# Mutating a minibinder against a bacterial BamE domain-containing protein

The target was the bacterial outer membrane protein assembly factor BamE domain-containing protein.

Target sequence: MRKIWCLFLALTLWGCVTYGRDFGTTPVKNIQPNVTTQKEIFGYFGEPVRKGLDSGNETWTYSYHTYQIGQLVDSKELYVVFNKDGTVRSYSFTSK

Starting binder: DLRERFRERLREMRRAIERAEGEERAMMRKVEMNHRRMLRTYEMIEEMIEEEPEEDRRLLRAMRRIVEKYMRNALEFMRLVLRDAARNQ

The two are predicted to dock like this:
Amino acid sequence: MRKIWCLFLALTLWGCVTYGRDFGTTPVKNIQPNVTTQKEIFGYFGEPVRKGLDSGNETWTYSYHTYQIGQLVDSKELYVVFNKDGTVRSYSFTSK
Amino acid sequence: DLRERFRERLREMRRAIERAEGEERAMMRKVEMNHRRMLRTYEMIEEMIEEEPEEDRRLLRAMRRIVEKYMRNALEFMRLVLRDAARNQ
């Protein structure tokens, strides 16, 4: 009996599980290759979860995945590649 | 077997954590720890089904079914985390 109640209580503690940092997706439609700047990207989405290089070009990754009570609630990723001059070279956005 | 698939996914998470750095590593450790607890709960339910009186087994099987549903969705969640961690490495 006591073990079953402990197990039942343990099941109730499984709330939301999150990876990454939430970011607003409304500005994604405003991104214009070779026009939008790195400053504008930071203003739209904030600090990326990862910065890197893609063939020598700086990249920023925005990622957010969360689920609650056994169901994926939100899943989105924005990957941005910058030109050497600091404008957007390309981007890829995926969402559930 | 769901339990074995879950263990393999947690091993993949562990390996990705070893390659990761900084904040990304911390975020992945949190995911791994939460889902390791889920696996432990499932294993405890299976042990209890074999050890407890018959009157409790129906409840335990119902609880196992709920946890199995959560585990299947968690496999997909961890797959997304691992995919994103592998990009841009």

All structures and binding effects here were computed, not measured.

## Step 1: D56->E and D84->E

The D56->E, D84->E variant matched the reference, initially the starting binder, in predicted affinity and was not kept. Both acids, in the binder's third helix, grew by one carbon. Position 56 still touched target I4. Position 84 kept its hydrogen bonds to target R50, S63 and H65 and stayed near the like charge of E77, but stopped resting against H65 and E77.

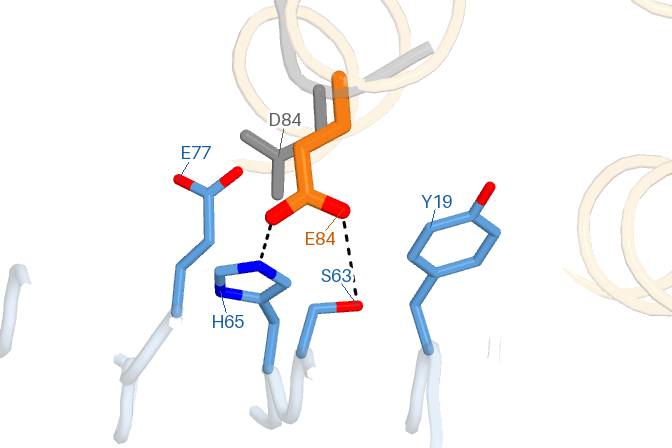
D84->E near target S63, H65 and E77, with the old side chain gray, the new one orange and target residues blue. Dashes in these pictures mark polar contacts in a single prediction; the text goes by what most predictions agree on, which may be fewer bonds.

## Step 2: D56->A and Y70->W

With D56->A and Y70->W in place, the target was predicted to be engaged worse than by the reference. Binder D56 had touched target I4, and Y70 had lain against target W14, I69 and G70. The variant could not be placed reliably, so its contacts were unknown. Tryptophan may have been too bulky, though the alanine could also have been responsible.

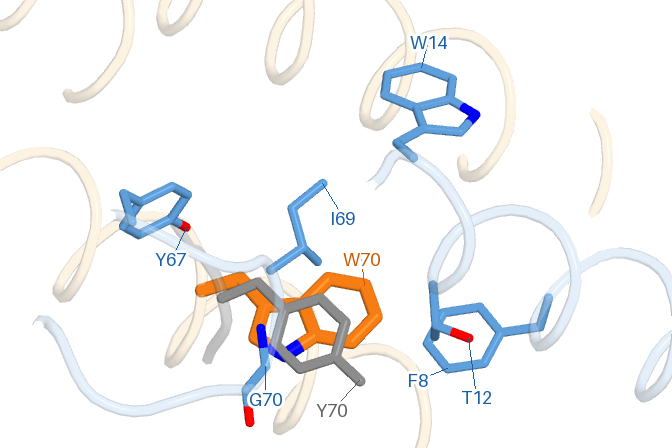
Y70->W among target W14, Y67, I69 and G70.

## Step 3: N73->Y and F77->M

Relative to the reference, N73->Y with F77->M seemed to favor complex formation in the prediction, and this variant became the reference. Binder position 73 traded a hydrogen bond to the target G70 backbone for ring contact with target Y67, which binder Y70 now also reached. M77 kept the phenylalanine's contacts with target V17, T18, H65 and Y67, exchanging T66 for Y19. A flexible methionine may have let the aromatic rings settle together, but neither mutation was tried alone.

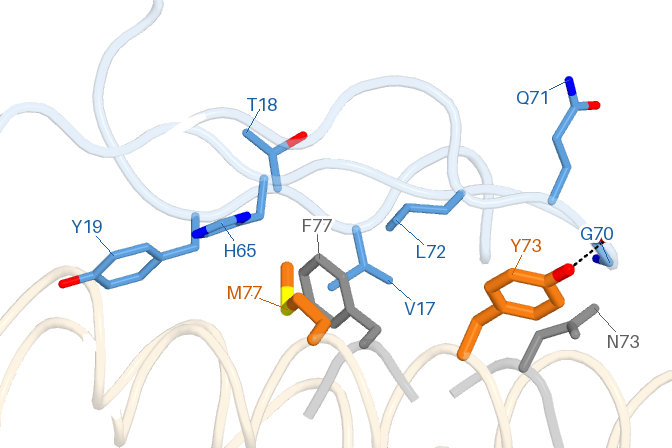
N73->Y and F77->M with target V17, Y19, H65, G70 and L72.

## Step 4: M48->I and N88->T

The M48->I, N88->T variant probably bound about as well as the reference, by computation, and was set aside. In the binder's second helix, the shorter I48 kept target K3 and L7 but lost I4. In its tail, T88 hydrogen-bonded to target R50 instead of T61 and remained against Y79, roughly an even trade.

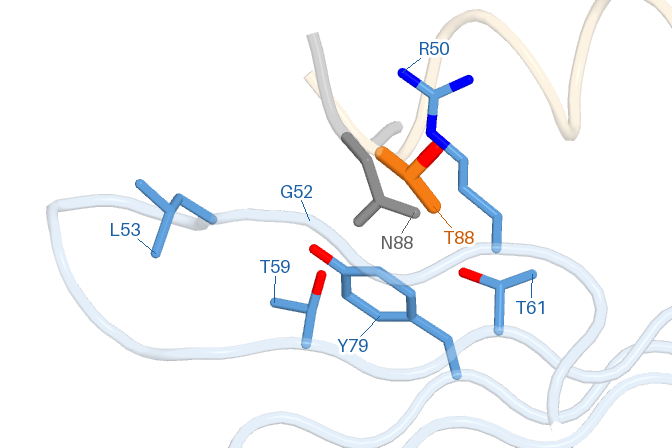
N88->T near target R50, T61 and Y79.

## Step 5: E52->A and A85->L

The E52->A, A85->L variant had a predicted affinity level with the reference, which stayed in place. Binder loop residue E52 had only grazed target K3, so alanine had little to lose. L85 made fuller contact with target R50 than alanine had, without evident benefit.

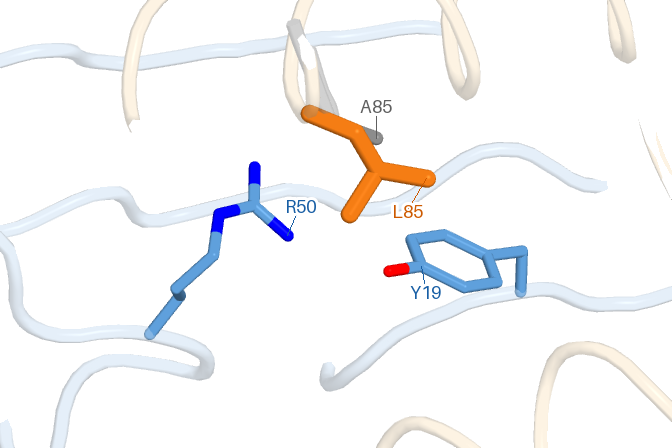
A85->L beside target Y19 and R50.

## Step 6: E24->D and R83->M

With E24->D and R83->M, modelled engagement of the target was worse than with the reference. In the second helix, D24 kept the salt bridge to target R50 and added a hydrogen bond to Y19, but no longer lay along the arginine. M83 lost a faint contact with target E77. Either glutamate's reach or the positive charge near E77 may have mattered.

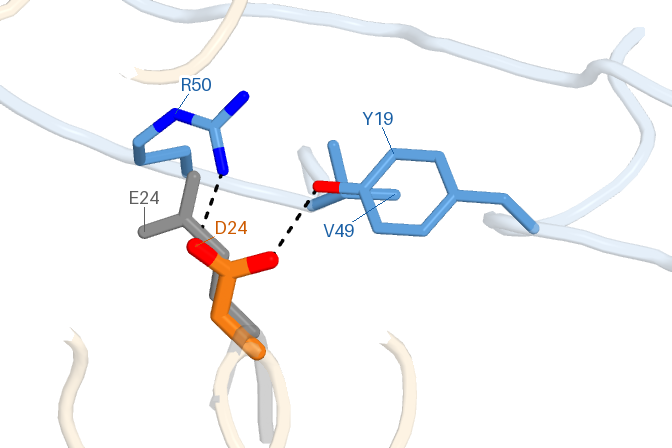
E24->D with target Y19, V49 and R50.

## Step 7: Y73->N and L80->K

Relative to the reference, Y73->N with L80->K was predicted to disfavor the complex. Binder N73 regained its hydrogen bond to the target G70 backbone and still touched Y67, but binder Y70 lost that ring. K80 stayed against target H65 and hydrogen-bonded to S75, while bringing a positive charge near target K96. Repulsion or the missing tyrosine could have outweighed the new hydrogen bonds.

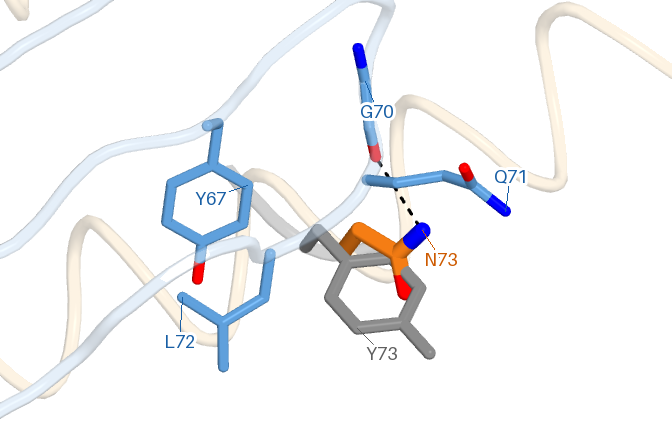
Y73->N near target Y67, G70, Q71 and L72.

## Step 8: L59->F and Q89->K

The L59->F, Q89->K variant was expected to bind about as well as the reference and was not carried forward. Binder L59 had only brushed target I4, and the terminal Q89 had brushed target R50. Neither replacement held a lasting contact, suggesting that both positions were peripheral.

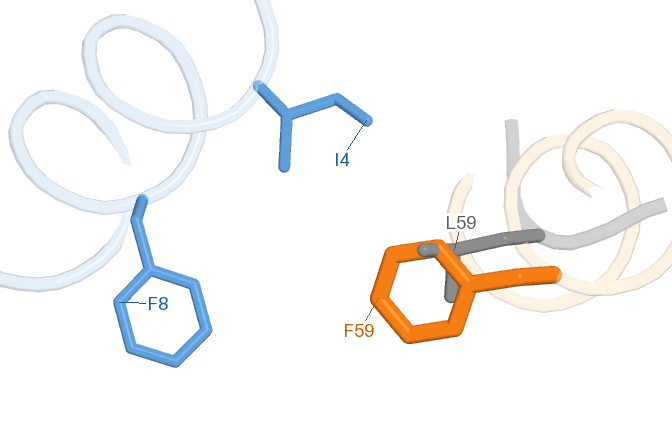
L59->F near target I4 and F8.

## Step 9: L60->V and M63->Y

The L60->V, M63->Y variant again matched the reference in computed affinity, so the reference stood. V60 lost a marginal contact with target L7. Y63 covered target L7, F8 and L11 just as methionine had, so this greasy face of the target helix apparently accepted either large side chain.

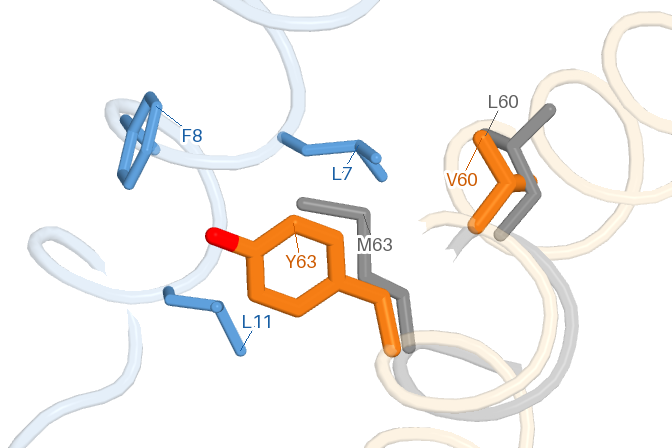
L60->V and M63->Y facing target L7, F8 and L11.

## Step 10: D56->N and D84->E

With D56->N and D84->E in place, the target was predicted to be engaged better, making this the new reference. Direct contacts were unchanged: binder N56 touched target I4, and E84 hydrogen-bonded to target S63 and H65 beside E77. Binder M77 shifted from target Y19 to T66, and binder Y70 left target W14. The contacts did not explain the gain. A neutral amide may suit hydrophobic I4 better than an acid, consistent with step 1, though that step used a different background.

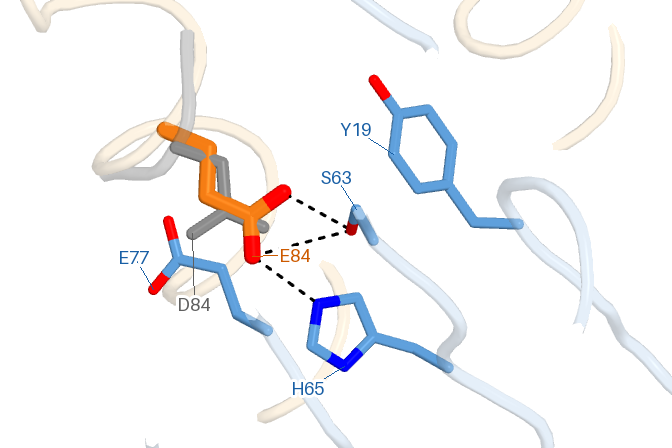
D84->E with target Y19, S63, H65 and E77.

## Step 11: N34->Y and L80->A

Relative to the reference, N34->Y with L80->A seemed to leave modelled complex formation unaffected, and neither was kept. Binder Y34 touched target V17 as asparagine had. A80 nearly lost target H65, while binder E84 moved against that histidine and hydrogen-bonded to target R50, perhaps compensating.

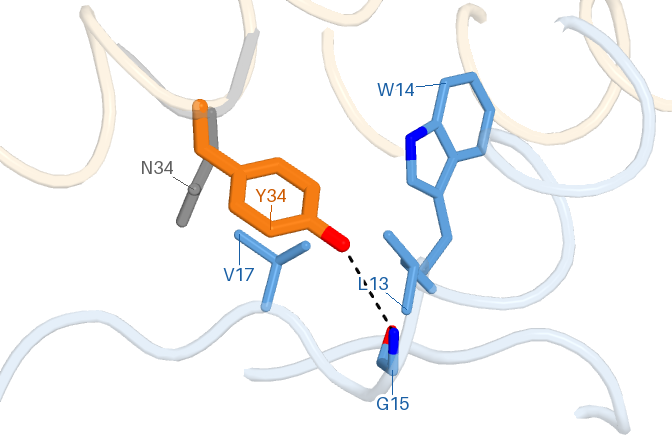
N34->Y near target W14, G15 and V17.

## Step 12: Y70->T

The Y70->T variant probably bound better, according to the prediction, and became the reference. Like the tyrosine, binder T70 touched target Y67 and I69 and hydrogen-bonded to the G70 backbone. Binder I66 now reached target I69, while M77 lost target T66. As the only mutation, threonine earned the credit. Its smaller size may have let the helix sit closer to this target loop, which would also fit the tryptophan result in step 2.

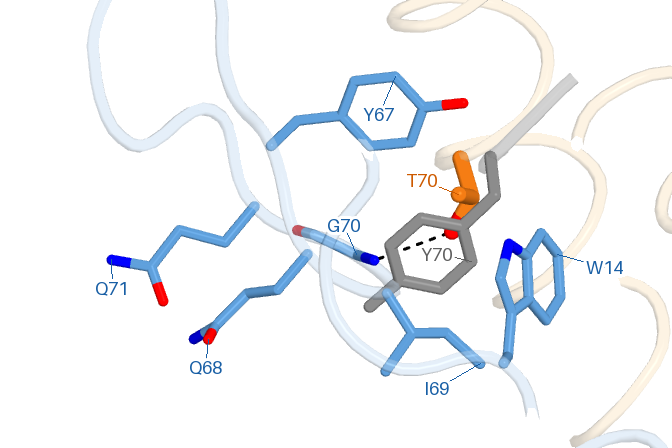
Y70->T beside target Y67, I69 and G70.

## Step 13: V67->I and Y73->A

The V67->I, Y73->A variant had lower predicted affinity than the reference. Binder I67 kept target W14 but lost L11. Binder Y73 had spanned target Y67, G70, Q71 and L72, whereas alanine reached only Y67 and Q71. Binder I66 also lost target I69. Together with step 7, this suggested that the ring at 73 was useful, although both removals came with a second mutation.

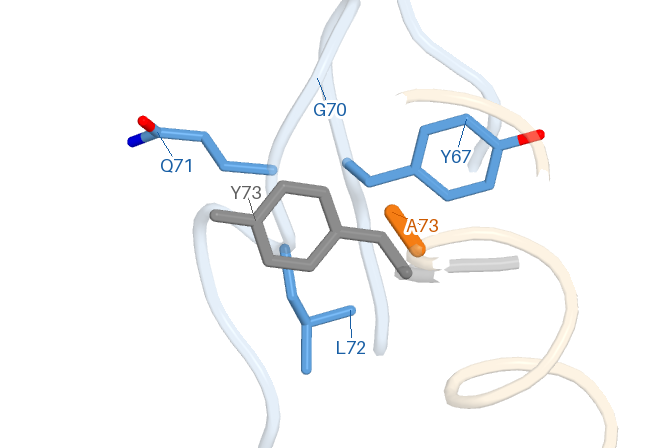
Y73->A with target Y67, G70, Q71 and L72.

## Step 14: E24->Y and M38->Y

With E24->Y and M38->Y, the target was expected to be held less well than by the reference. Binder Y24 still lay against target R50, but a hydrogen bond replaced the salt bridge. Y38 added target V17 to the methionine's W14 and Y67. Elsewhere, binder M28 lost target Y19, and E84 traded its hydrogen bond to target H65 for one to Y19. The lost charge pair or the added bulk could have been the cost.

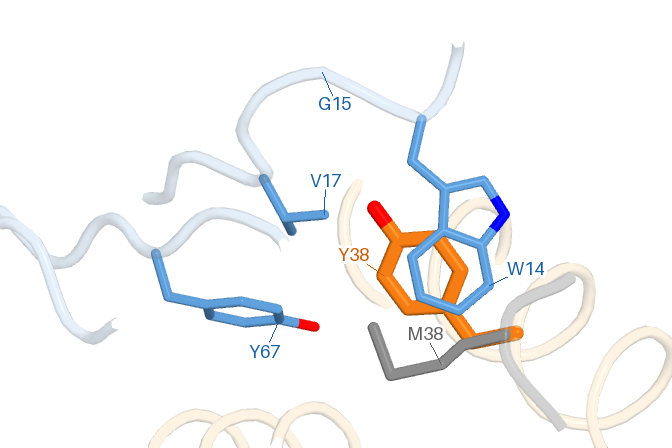
M38->Y near target W14, V17 and Y67.

## Step 15: R79->W and N88->W

Relative to the reference, R79->W with N88->W appeared to disfavor the computed complex. W79 removed a binder charge near target K96 but found no lasting partner. Binder N88 had skimmed target R50, T59 and Y79, whereas W88 only grazed L53, and binder A85 lost its backbone hydrogen bond to target R50. The large ring may have displaced the tail.

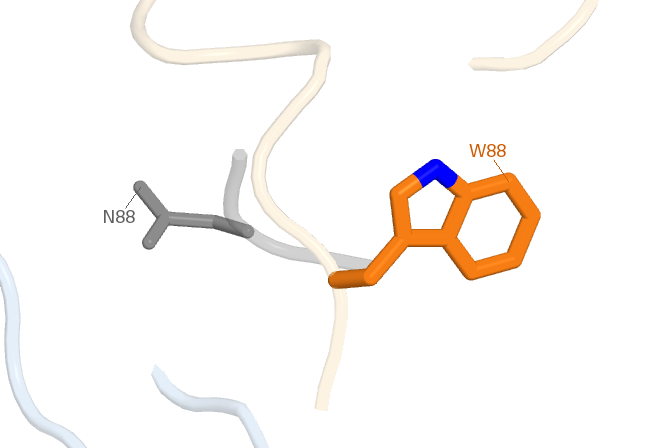
N88->W, with the old binder laid onto the new pose and no target residue close enough to draw.

## Step 16: E84->P and N88->S

The E84->P, N88->S variant was predicted to bind worse, leaving the reference unchanged. Binder P84 lost glutamate's hydrogen bonds to target S63 and H65, and S88 only brushed target G52. Binder M28, H35 and A85 also lost their contacts with target Y19, Y67 and R50, respectively. Proline lacks a backbone NH and may have distorted the helix end as well as removing the polar anchor.

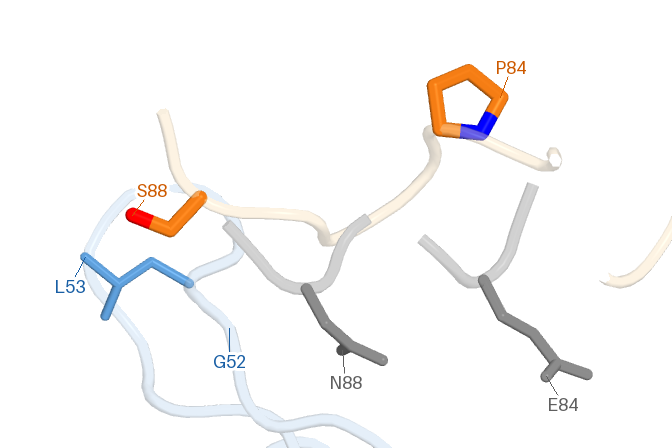
E84->P and N88->S near target G52 and L53, with the old binder laid onto the new pose.

## The final design and what the target wants

The best design came from step 12 and carried D56->N, Y70->T, N73->Y, F77->M and D84->E. It was predicted to bind far better than the starting binder, with a confidently modelled interface.

Final binder: DLRERFRERLREMRRAIERAEGEERAMMRKVEMNHRRMLRTYEMIEEMIEEEPEENRRLLRAMRRIVEKTMRYALEMMRLVLREAARNQ

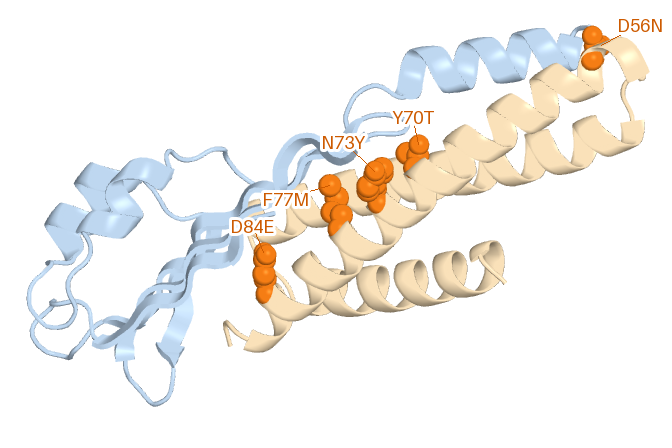
The final complex, with the target pale blue, the binder pale orange and side chains that differ from the start as orange spheres.

The predictions favored nonpolar cover for the target helix bearing I4, L7, L11 and W14, supplied by binder M38, M44, I45, M48, M63 and V67, with neutral N56 at the edge. Binder M27, M28, V31 and V81 covered target Y19. Around target Y67 and the adjoining loop, the favored combination was a small threonine at binder position 70, tyrosine at 73 and flexible methionine at 77, with H35 hydrogen-bonding to Y67. Only the threonine's benefit was isolated.

Among polar contacts, the predictions favored glutamate at binder position 24 to pair with target R50, and an acid at 84 to hydrogen-bond with target S63 and H65. Binder E23, E51, E76 and R87 formed further salt bridges with target R21, K3, K96 and E77, respectively.

The changes to avoid, all inferred from paired mutations, were tryptophan at binder position 70 or 88, a small residue at 73, replacement of E24, lysine at 80 and proline at 84. Larger side chains at 34, 59, 63 and 85 brought no predicted gain.